# A helical minibinder on the loops and strands of a DUF2460 protein

The surface covered by the binder combined short stretches of β-strand with loops rich in serine, threonine and glycine, among which lay tyrosine and leucine side chains. It belonged to a DUF2460 domain-containing protein from Acetobacteraceae, and the sequence used may represent a single domain.

Target sequence: MSFHEVRFPDSIAYGATGGPVWSTNVAAVSSGIEQRNQKWTAARHSYNVETGIKTLAHFSQVLAFFHARRGRLFGFRFKDWGDYSTAVSPEIAITANDQAIGTYTGAPLQIAKLYGDAEGSYMRTLRKIVAGTARVAVSGTETLSSGYYPWSVDLNTGLLSFTGSGLTLPTGLAITVGCEFDVPVRFDTDSLSGTYEGWRRLPIRNISIIELRF

Starting binder, a 73-residue minibinder: SLKELYERKGITPEEAYRIFMRYLRQLVEDHRSGKMPFEEFLKFHEGTIKVMEESGLDTREAKEMLEEVKREN

Predicted starting complex, target first:
């Protein structure tokens, strides 16, 4: 409910710092040997956006954006320029075969990105899909949204639905997807302050944003 | 990728081969029965062969099936 489907200014997001955060319990046991336990089942992204503010125009954009969201109240979309697509890295073009998301059983499939290696992996749910970027394959062959296996994506949940009937449903077949995505975030402060120091200086500090959980 | 999915599920190359061949036989049946247009059949049959090649699977029978259907059209 408390979410606005607008994206934080991309050019300012480009200069932001941050990334994924995990929460791990660490306790010492006998002889100083430690025990580590996972506290969260999913990572939570956190960013500082003040590093992307280079001009008074940038500051004005952020100020207006901050007021429109009422500080921490309304969430919004944020492009993480280091990790915004299903490809293995941002410079590689997405394909319909980037991520395997399951076998079609008649229910919608959750778009997700797999991170890791043979020793450990993490499947990240992608909820905020960028319009016009989704590509889908059935058993490895790309199908258009209006093709033989027609489909649609809910951009705000990341759920992929097949909309055909009978033989034009890919029942029992493996489904893969590629897309660009945003991080659903909110400001992690109700205050925004800056100091104007002469003709170009705005030492703005601690404009934190944090990923929302749904 | 499909290869990564099958590895994660413990699906052997032999099992993957059977899965792809079952799909290819279904495509041929759907086309021959008039339920699947030739252009769509061709797209998905050739696409499946490409995936099999990329996965290092034998494609000889799949290609023979495709050529047979092409000659019928």
């Amino acid at each position: 409910m408390s979410f606005h489907e607008v994206r934080f200014p991309d050019s300012i997001a480009y200069g932001a710092t941050g990334g994924p955060v995990w929460s791990t319990n660490v306790a010492a046991v006998s002889s100083g040997i430690e025990q580590r336990n996972q506290k969260w089942t999913a990572a939570r992204h956190s960013y500082n956006v003040e590093t992307g503010i280079k001009t008074l125009a940038h500051f004005s954009q952020v100020l207006a954006f901050f007021h429109a969201r009422r500080g921490r109240l309304f969430g919004f979309r944020f492009k993480d320029w280091g990790d915004y697509s299903t490809a293995v890295s941002p410079e590689i073009a997405i394909t319909a075969n980037d991520q395997a998301i399951g076998t079609y059983t008649g229910a919608p499939l959750q778009i997700a990105k797999l991170y890791g290696d043979a020793e450990g992996s993490y499947m990240r749910t992608l909820r905020k899909i960028v319009a016009g970027t989704a590509r889908v394959a059935v058993s490895g062959t790309e199908t258009l949204s209006s093709g033989y296996y027609p489909w649609s994506v809910d951009l705000n949940t990341g759920l992929l639905s097949f909309t055909g009937s009978g033989l034009t449903l890919p029942t029992g077949l493996a489904i893969t997807v590629g897309c660009e995505f945003d991080v659903p975030v909110r400001f992690d402060t109700d205050s925004l302050s800056g100091t104007y120091e002469g003709w170009r200086r705005l030492p703005i500090r601690n404009i934190s944003i944090i990923e929302l959980r749904f | 990728s499909l290869k990564e999915l099958y590895e994660r599920k413990g699906i052997t190359p032999e099992e993957a081969y059977r899965i792809f061949m079952r799909y290819l036989r279904q495509l041929v049946e759907d086309h021959r029965s008039g339920k699947m247009p030739f252009e769509e059949f061709l797209k998905f049959h050739e696409g499946t062969i490409k995936v099999m090649e990329e996965s290092g699977l034998d494609t000889r029978e799949a290609k023979e099936m495709l050529e047979e259907v092409k000659r019928e059209n």

Nothing was measured experimentally: all structures and binding effects were computational predictions.

In the starting model, binder helix 1 lay against target Ala100, Leu114 and Ser139. Helix 2 met target Ser139, Tyr149, Leu167 and Leu173, while helix 3 covered the target loop from Gly140 to Thr143 and reached Tyr148 and Tyr149. Each design was made from the running best and compared with it. All substitutions were in the binder, and residues numbered above 73 belong to the target.

## Helix 1 and the region around target Ser139

Design 1 carried L2N, and its predicted affinity fell sharply. Leu2, at the start of helix 1, had rested against target Ser139, whereas the variant could not be placed reliably on the target. Asparagine is polar and a poorer helix former, so it may have removed a useful nonpolar contact or loosened the helix end.

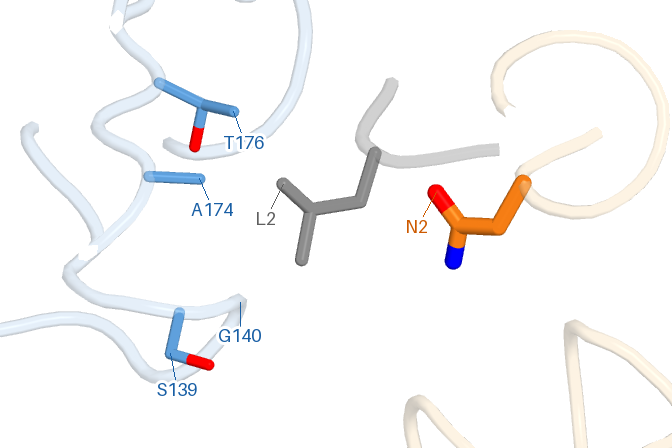
L2N laid onto the earlier pose near target Ser139, Ala174 and Thr176, with the old side chain gray, the new one orange and target residues blue. These views use one predicted model apiece and draw its polar contacts as dashes; the text goes by what most predictions agree on, which may be fewer bonds.

In the presence of L2W and F20L, design 2 appeared to bind far more weakly in the prediction. Leu2 had touched target Ser139 and Phe20, in helix 2, had grazed it, but no dependable binding mode remained. Tryptophan may have been too bulky or leucine too small; the pair could not be separated.

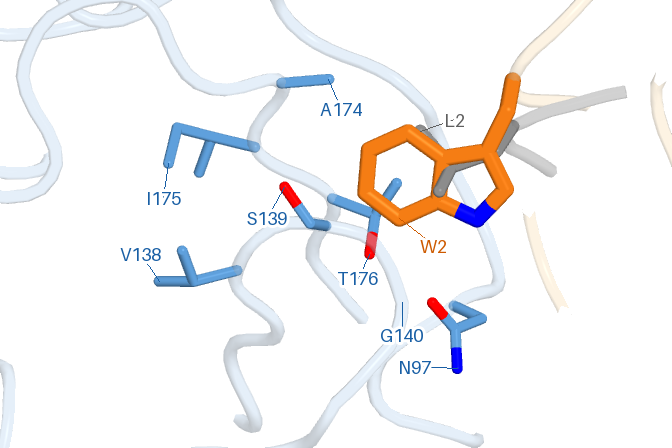
L2W beside target Ser139, Ala174 and Thr176.

Next to the running best, design 3, with K9Q and V51T, was predicted to bind better. In helix 1, Lys9 had brushed target Thr103, and Gln9 made no persistent contact. In helix 3, Val51 had lain against target Gly140, and Thr51 lightly touched Ser139 and Gly140. Threonine keeps the shape of valine but adds a hydroxyl, which plausibly suits a polar loop, although these faint contacts did not explain the gain. Both substitutions were carried forward.

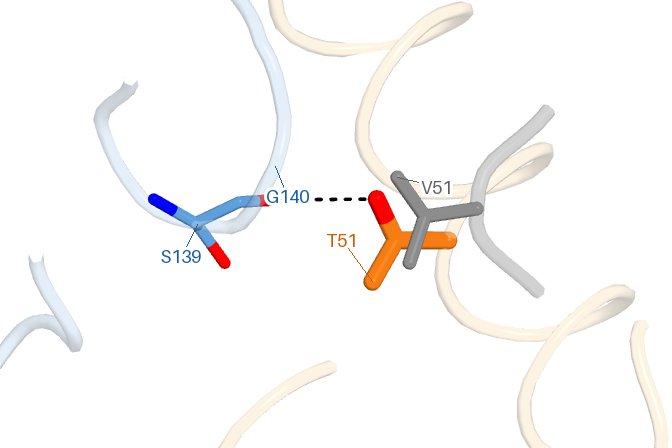
V51T beside target Ser139 and Gly140.

## Helix 3 and the loop around target Thr141

In comparison with the new running best, design 4, carrying I11Q and F44Y, showed a large loss of predicted affinity. Ile11, in a binder loop, had made no lasting target contact, while Phe44 in helix 3 had sat against target Thr141 and Tyr149. The variant's placement was uncertain. The added hydroxyl may have lacked room or a partner, but losing Ile11 could also have disturbed the binder's fold.

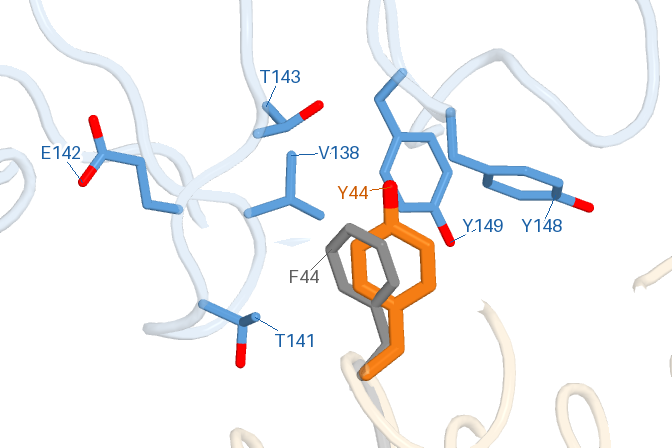
F44Y laid onto the earlier pose among target Thr141, Thr143, Tyr148 and Tyr149.

Design 5 carried K43A alone, and computed affinity dropped steeply. From helix 3, Lys43 had laid its side chain against target Thr141 and hydrogen-bonded to the backbone of Glu142. With alanine, no credible complex emerged. Lysine's long hydrocarbon stem and charged tip probably suited this loop, and a methyl group could replace neither.

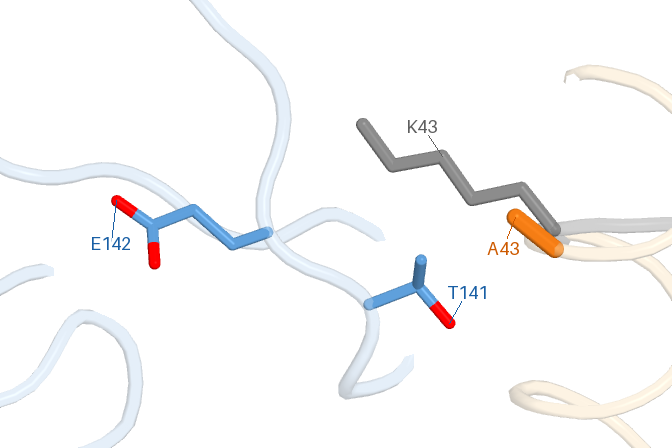
K43A beside target Thr141 and Glu142.

With R8M and F44L present, the modelled binding of design 6 was greatly diminished. Arg8 in helix 1 had only skimmed target Ala100, Leu114 and Met123, while Phe44 had engaged Thr141 and Tyr149. The variant found no well-defined position. Leucine lacks the flat ring that may have fitted against the target tyrosine, though removing the arginine could have contributed.

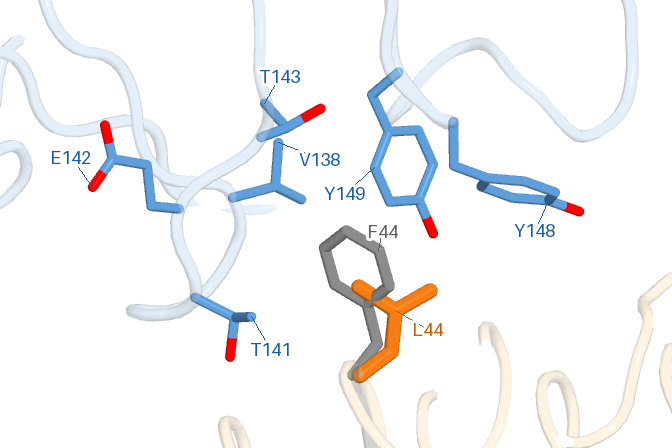
F44L laid onto the earlier pose among target Thr141, Thr143, Tyr148 and Tyr149.

Design 7, the K43L and F44I variant, was predicted to bind far worse than the running best. Neither new side chain kept a stable target contact, so these positions lost their hold on target Thr141, Glu142 and Tyr149. The binder shifted, and its Tyr23 in helix 2 lost both the contact with target Ser139 and the hydrogen bond to Tyr149. Hydrophobicity alone was apparently not enough for this pair of positions.

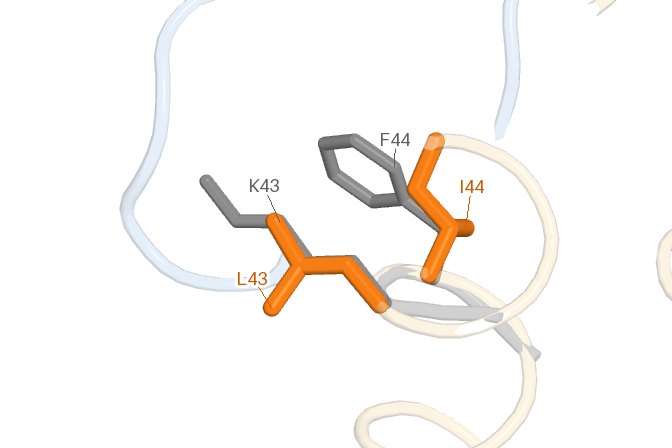
F44I and K43L, with the old binder laid onto the new pose and no target residue near enough to be drawn.

Design 8, carrying F44W, showed essentially no change in predicted affinity. Trp44 kept the contacts with target Thr141 and Tyr149 and also reached Val138, Thr143 and Tyr148. The site thus seemed to accept a larger aromatic ring without rewarding the extra surface, and phenylalanine was retained.

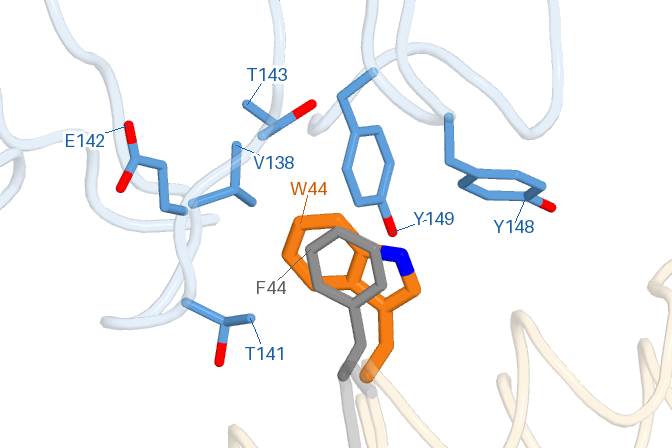
F44W among target Val138, Thr141, Thr143, Tyr148 and Tyr149.

## Helix 2 and the contacts on either side

Design 9 introduced L27Q, and predicted affinity went down markedly. Both leucine and glutamine at this helix 2 position only grazed target Tyr149, but the surrounding contacts changed. Binder Tyr23 gave up target Ser139 and its hydrogen bond to Tyr149, bonding instead to the backbone of Leu169 and Thr171. Binder Gln26 replaced Asp30 against target Leu167. Leu27 may therefore have mattered mainly by holding its neighbors in place.

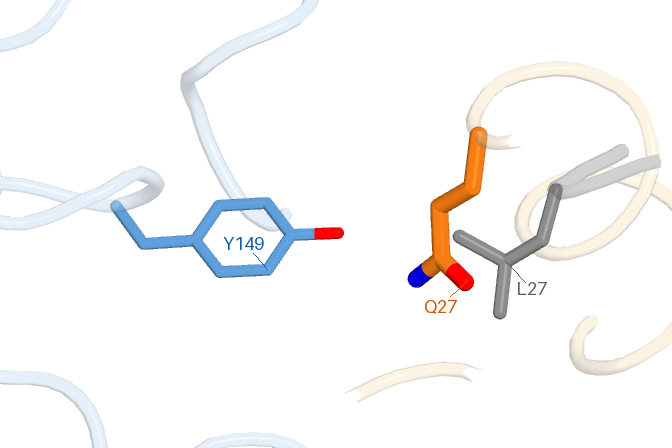
L27Q beside target Tyr149.

In the presence of L2K and T48E, the computed binding of design 10 was much weaker. Leu2 had nestled against target Ser139, Ala174 and Thr176, and Thr48 in helix 3 had lightly met Ser139 and Thr141. No trustworthy arrangement was found for the variant. Both substitutions brought charge to uncharged patches, and either may have been costly to bury.

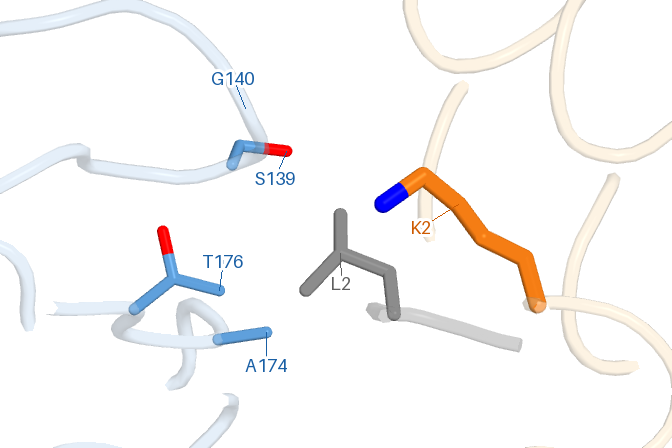
L2K laid onto the earlier pose near target Ser139, Ala174 and Thr176.

Beside the running best, design 11, with R22K and Y23H in helix 2, was expected to bind far worse. Neither arginine nor lysine at position 22 engaged the target consistently. Tyr23 had touched target Ser139 and Leu173 and hydrogen-bonded to Tyr149, whereas His23 kept only Leu173. The shorter ring probably could not span the site, though Y23H was not tested alone.

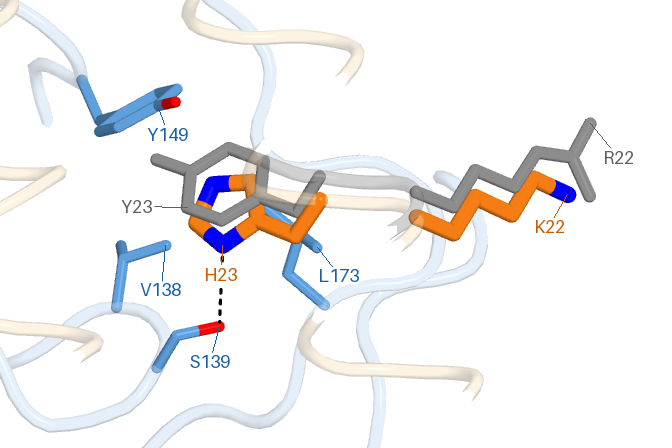
Y23H and R22K, shown with target Ser139, Tyr149 and Leu173.

Relative to the running best, design 12, carrying F20M and G47I, suffered a large predicted loss of affinity. Phe20 had just reached target Ser139, and Gly47 in helix 3 had just reached Thr141. The model could not settle on a complex for the variant. Isoleucine may have crowded a close approach that glycine allowed, or methionine may have supported helix 2 less well.

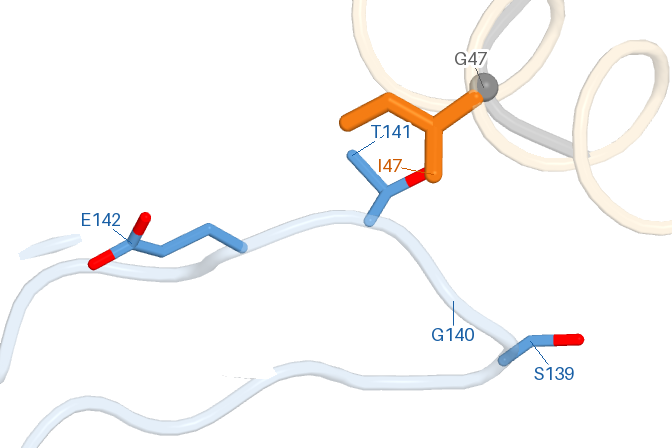
G47I laid onto the earlier pose beside the target loop from Ser139 to Glu142.

Design 13 combined L5T and Y23N, and modelled affinity fell heavily. Thr5 in helix 1 still touched target Ala100, as leucine had. Asn23 kept Leu173 and formed a hydrogen bond to target Ser139, but lost the one to Tyr149. The new bond seemingly did not make up for the missing ring and its reach, although threonine may also have weakened helix 1.

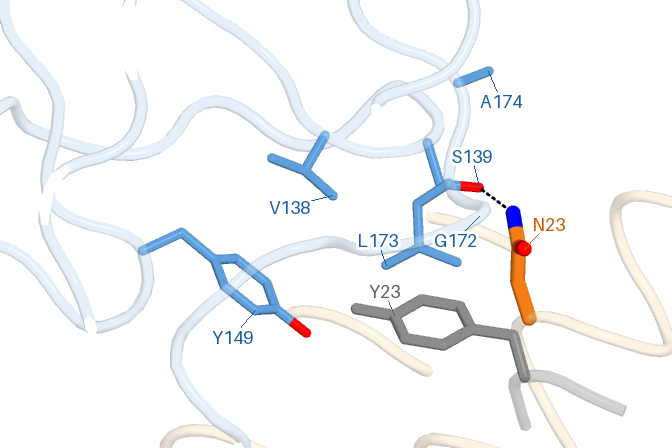
Y23N among target Ser139, Tyr149 and Leu173.

With L27Y and D30E in helix 2, design 14 appeared in the calculation to bind much less well. Whereas Leu27 had brushed target Tyr149, Tyr27 lay against Leu167 and hydrogen-bonded to the backbone of Leu169. Glu30 touched Leu167, as aspartate had. These contacts belonged to a different binding orientation, suggesting that the larger side chains did not fit the earlier one.

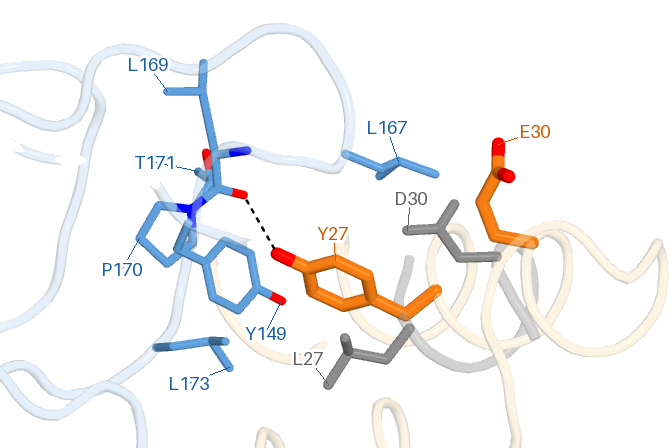
L27Y and D30E near target Tyr149, Leu167 and Leu169, with the old binder laid onto the new pose.

Design 15, the Q9F and Y23F variant, was predicted to bind far worse than the running best. Gln9 had had no regular target partner, while Tyr23 had bridged target Ser139, Leu173 and Tyr149. The variant could not be positioned with any certainty. Phenylalanine lacks the hydroxyl needed for the hydrogen bond to Tyr149, a plausible cause, but the new ring at position 9 may also have interfered.

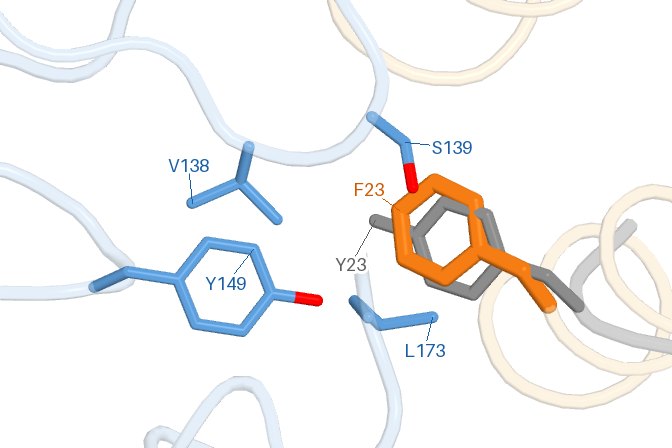
Y23F among target Ser139, Tyr149 and Leu173.

## The patch around target Tyr148 and Tyr149

In comparison with the running best, design 16, carrying E40P, showed a gain in predicted affinity. Like glutamate, Pro40 rested on target Tyr148. Proline is often tolerated early in a helix, as here in helix 3, and its uncharged ring may have suited the aromatic surface better. Elsewhere, binder Tyr6 gained contact with target Thr103 and hydrogen bonds to the backbone of Gly172 and Ala174. Binder Leu2 left Ser139, and Lys43 lost its bond to Glu142, so the benefit may have come partly from a reseating of the binder. E40P was carried forward.

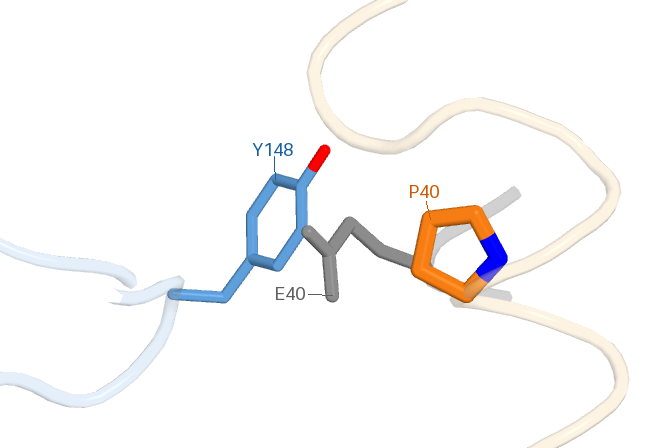
E40P beside target Tyr148.

Design 17 added Y23H and F44Y to this running best, and predicted affinity dropped sharply. Tyr23 had by then touched target Ser139, Tyr149, Leu169, Pro170 and Leu173, with a hydrogen bond to Tyr149. Phe44 had touched Val138, Thr141, Thr143 and Tyr149. No reliable complex remained, perhaps because both aromatic supports around target Tyr149 were altered at once.

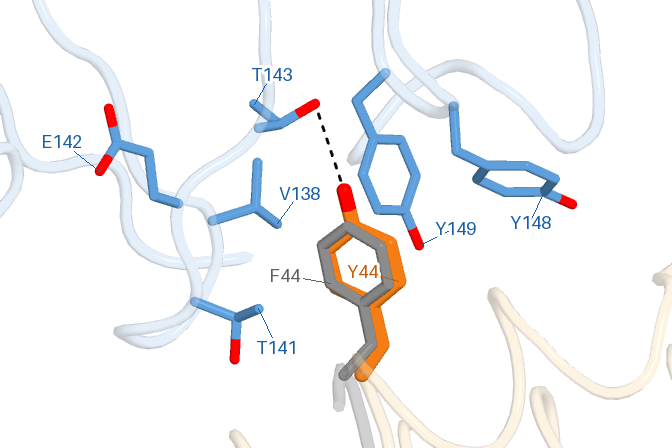
F44Y among target Val138, Thr141, Thr143 and Tyr149.

## What the target wants from a binder

The overall best was design 16, carrying K9Q, E40P and V51T. It was predicted to bind far better than the starting binder, with a confidently modelled interface.

Final binder: SLKELYERQGITPEEAYRIFMRYLRQLVEDHRSGKMPFEPFLKFHEGTIKTMEESGLDTREAKEMLEEVKREN

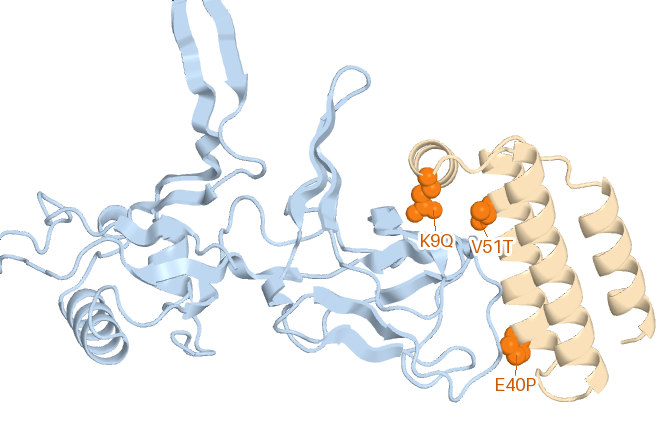
The final complex, with the target pale blue, the binder pale orange and side chains differing from the start as orange spheres.

In this model, binder Gln9 hydrogen-bonded to target Thr103, Thr48 to Ser139, and Thr51 to the Ser139 backbone. Binder Tyr6 bonded to the target strand at Gly172 and Ala174.

The predictions favored two aromatic anchors around target Tyr149: a tyrosine at binder position 23, offering both a ring and a hydroxyl, and phenylalanine or tryptophan at 44. Other residues at these positions fared badly, though always alongside another substitution. The models also favored leucine at 2 against target Ala174, leucine at 27, and proline at 40 against Tyr148. Lysine at 43 was preferred against Thr141, and its hydrogen bond seemed dispensable. Glutamine at 9 and threonine at 51 were favored as a pair.

The predictions argued against asparagine at 2, glutamine at 27 and alanine at 43. Less directly, they discouraged charge at 2 and 48, added bulk at 2, 27 and 47, and new hydrogen bonds gained at the expense of the one between binder Tyr23 and target Tyr149.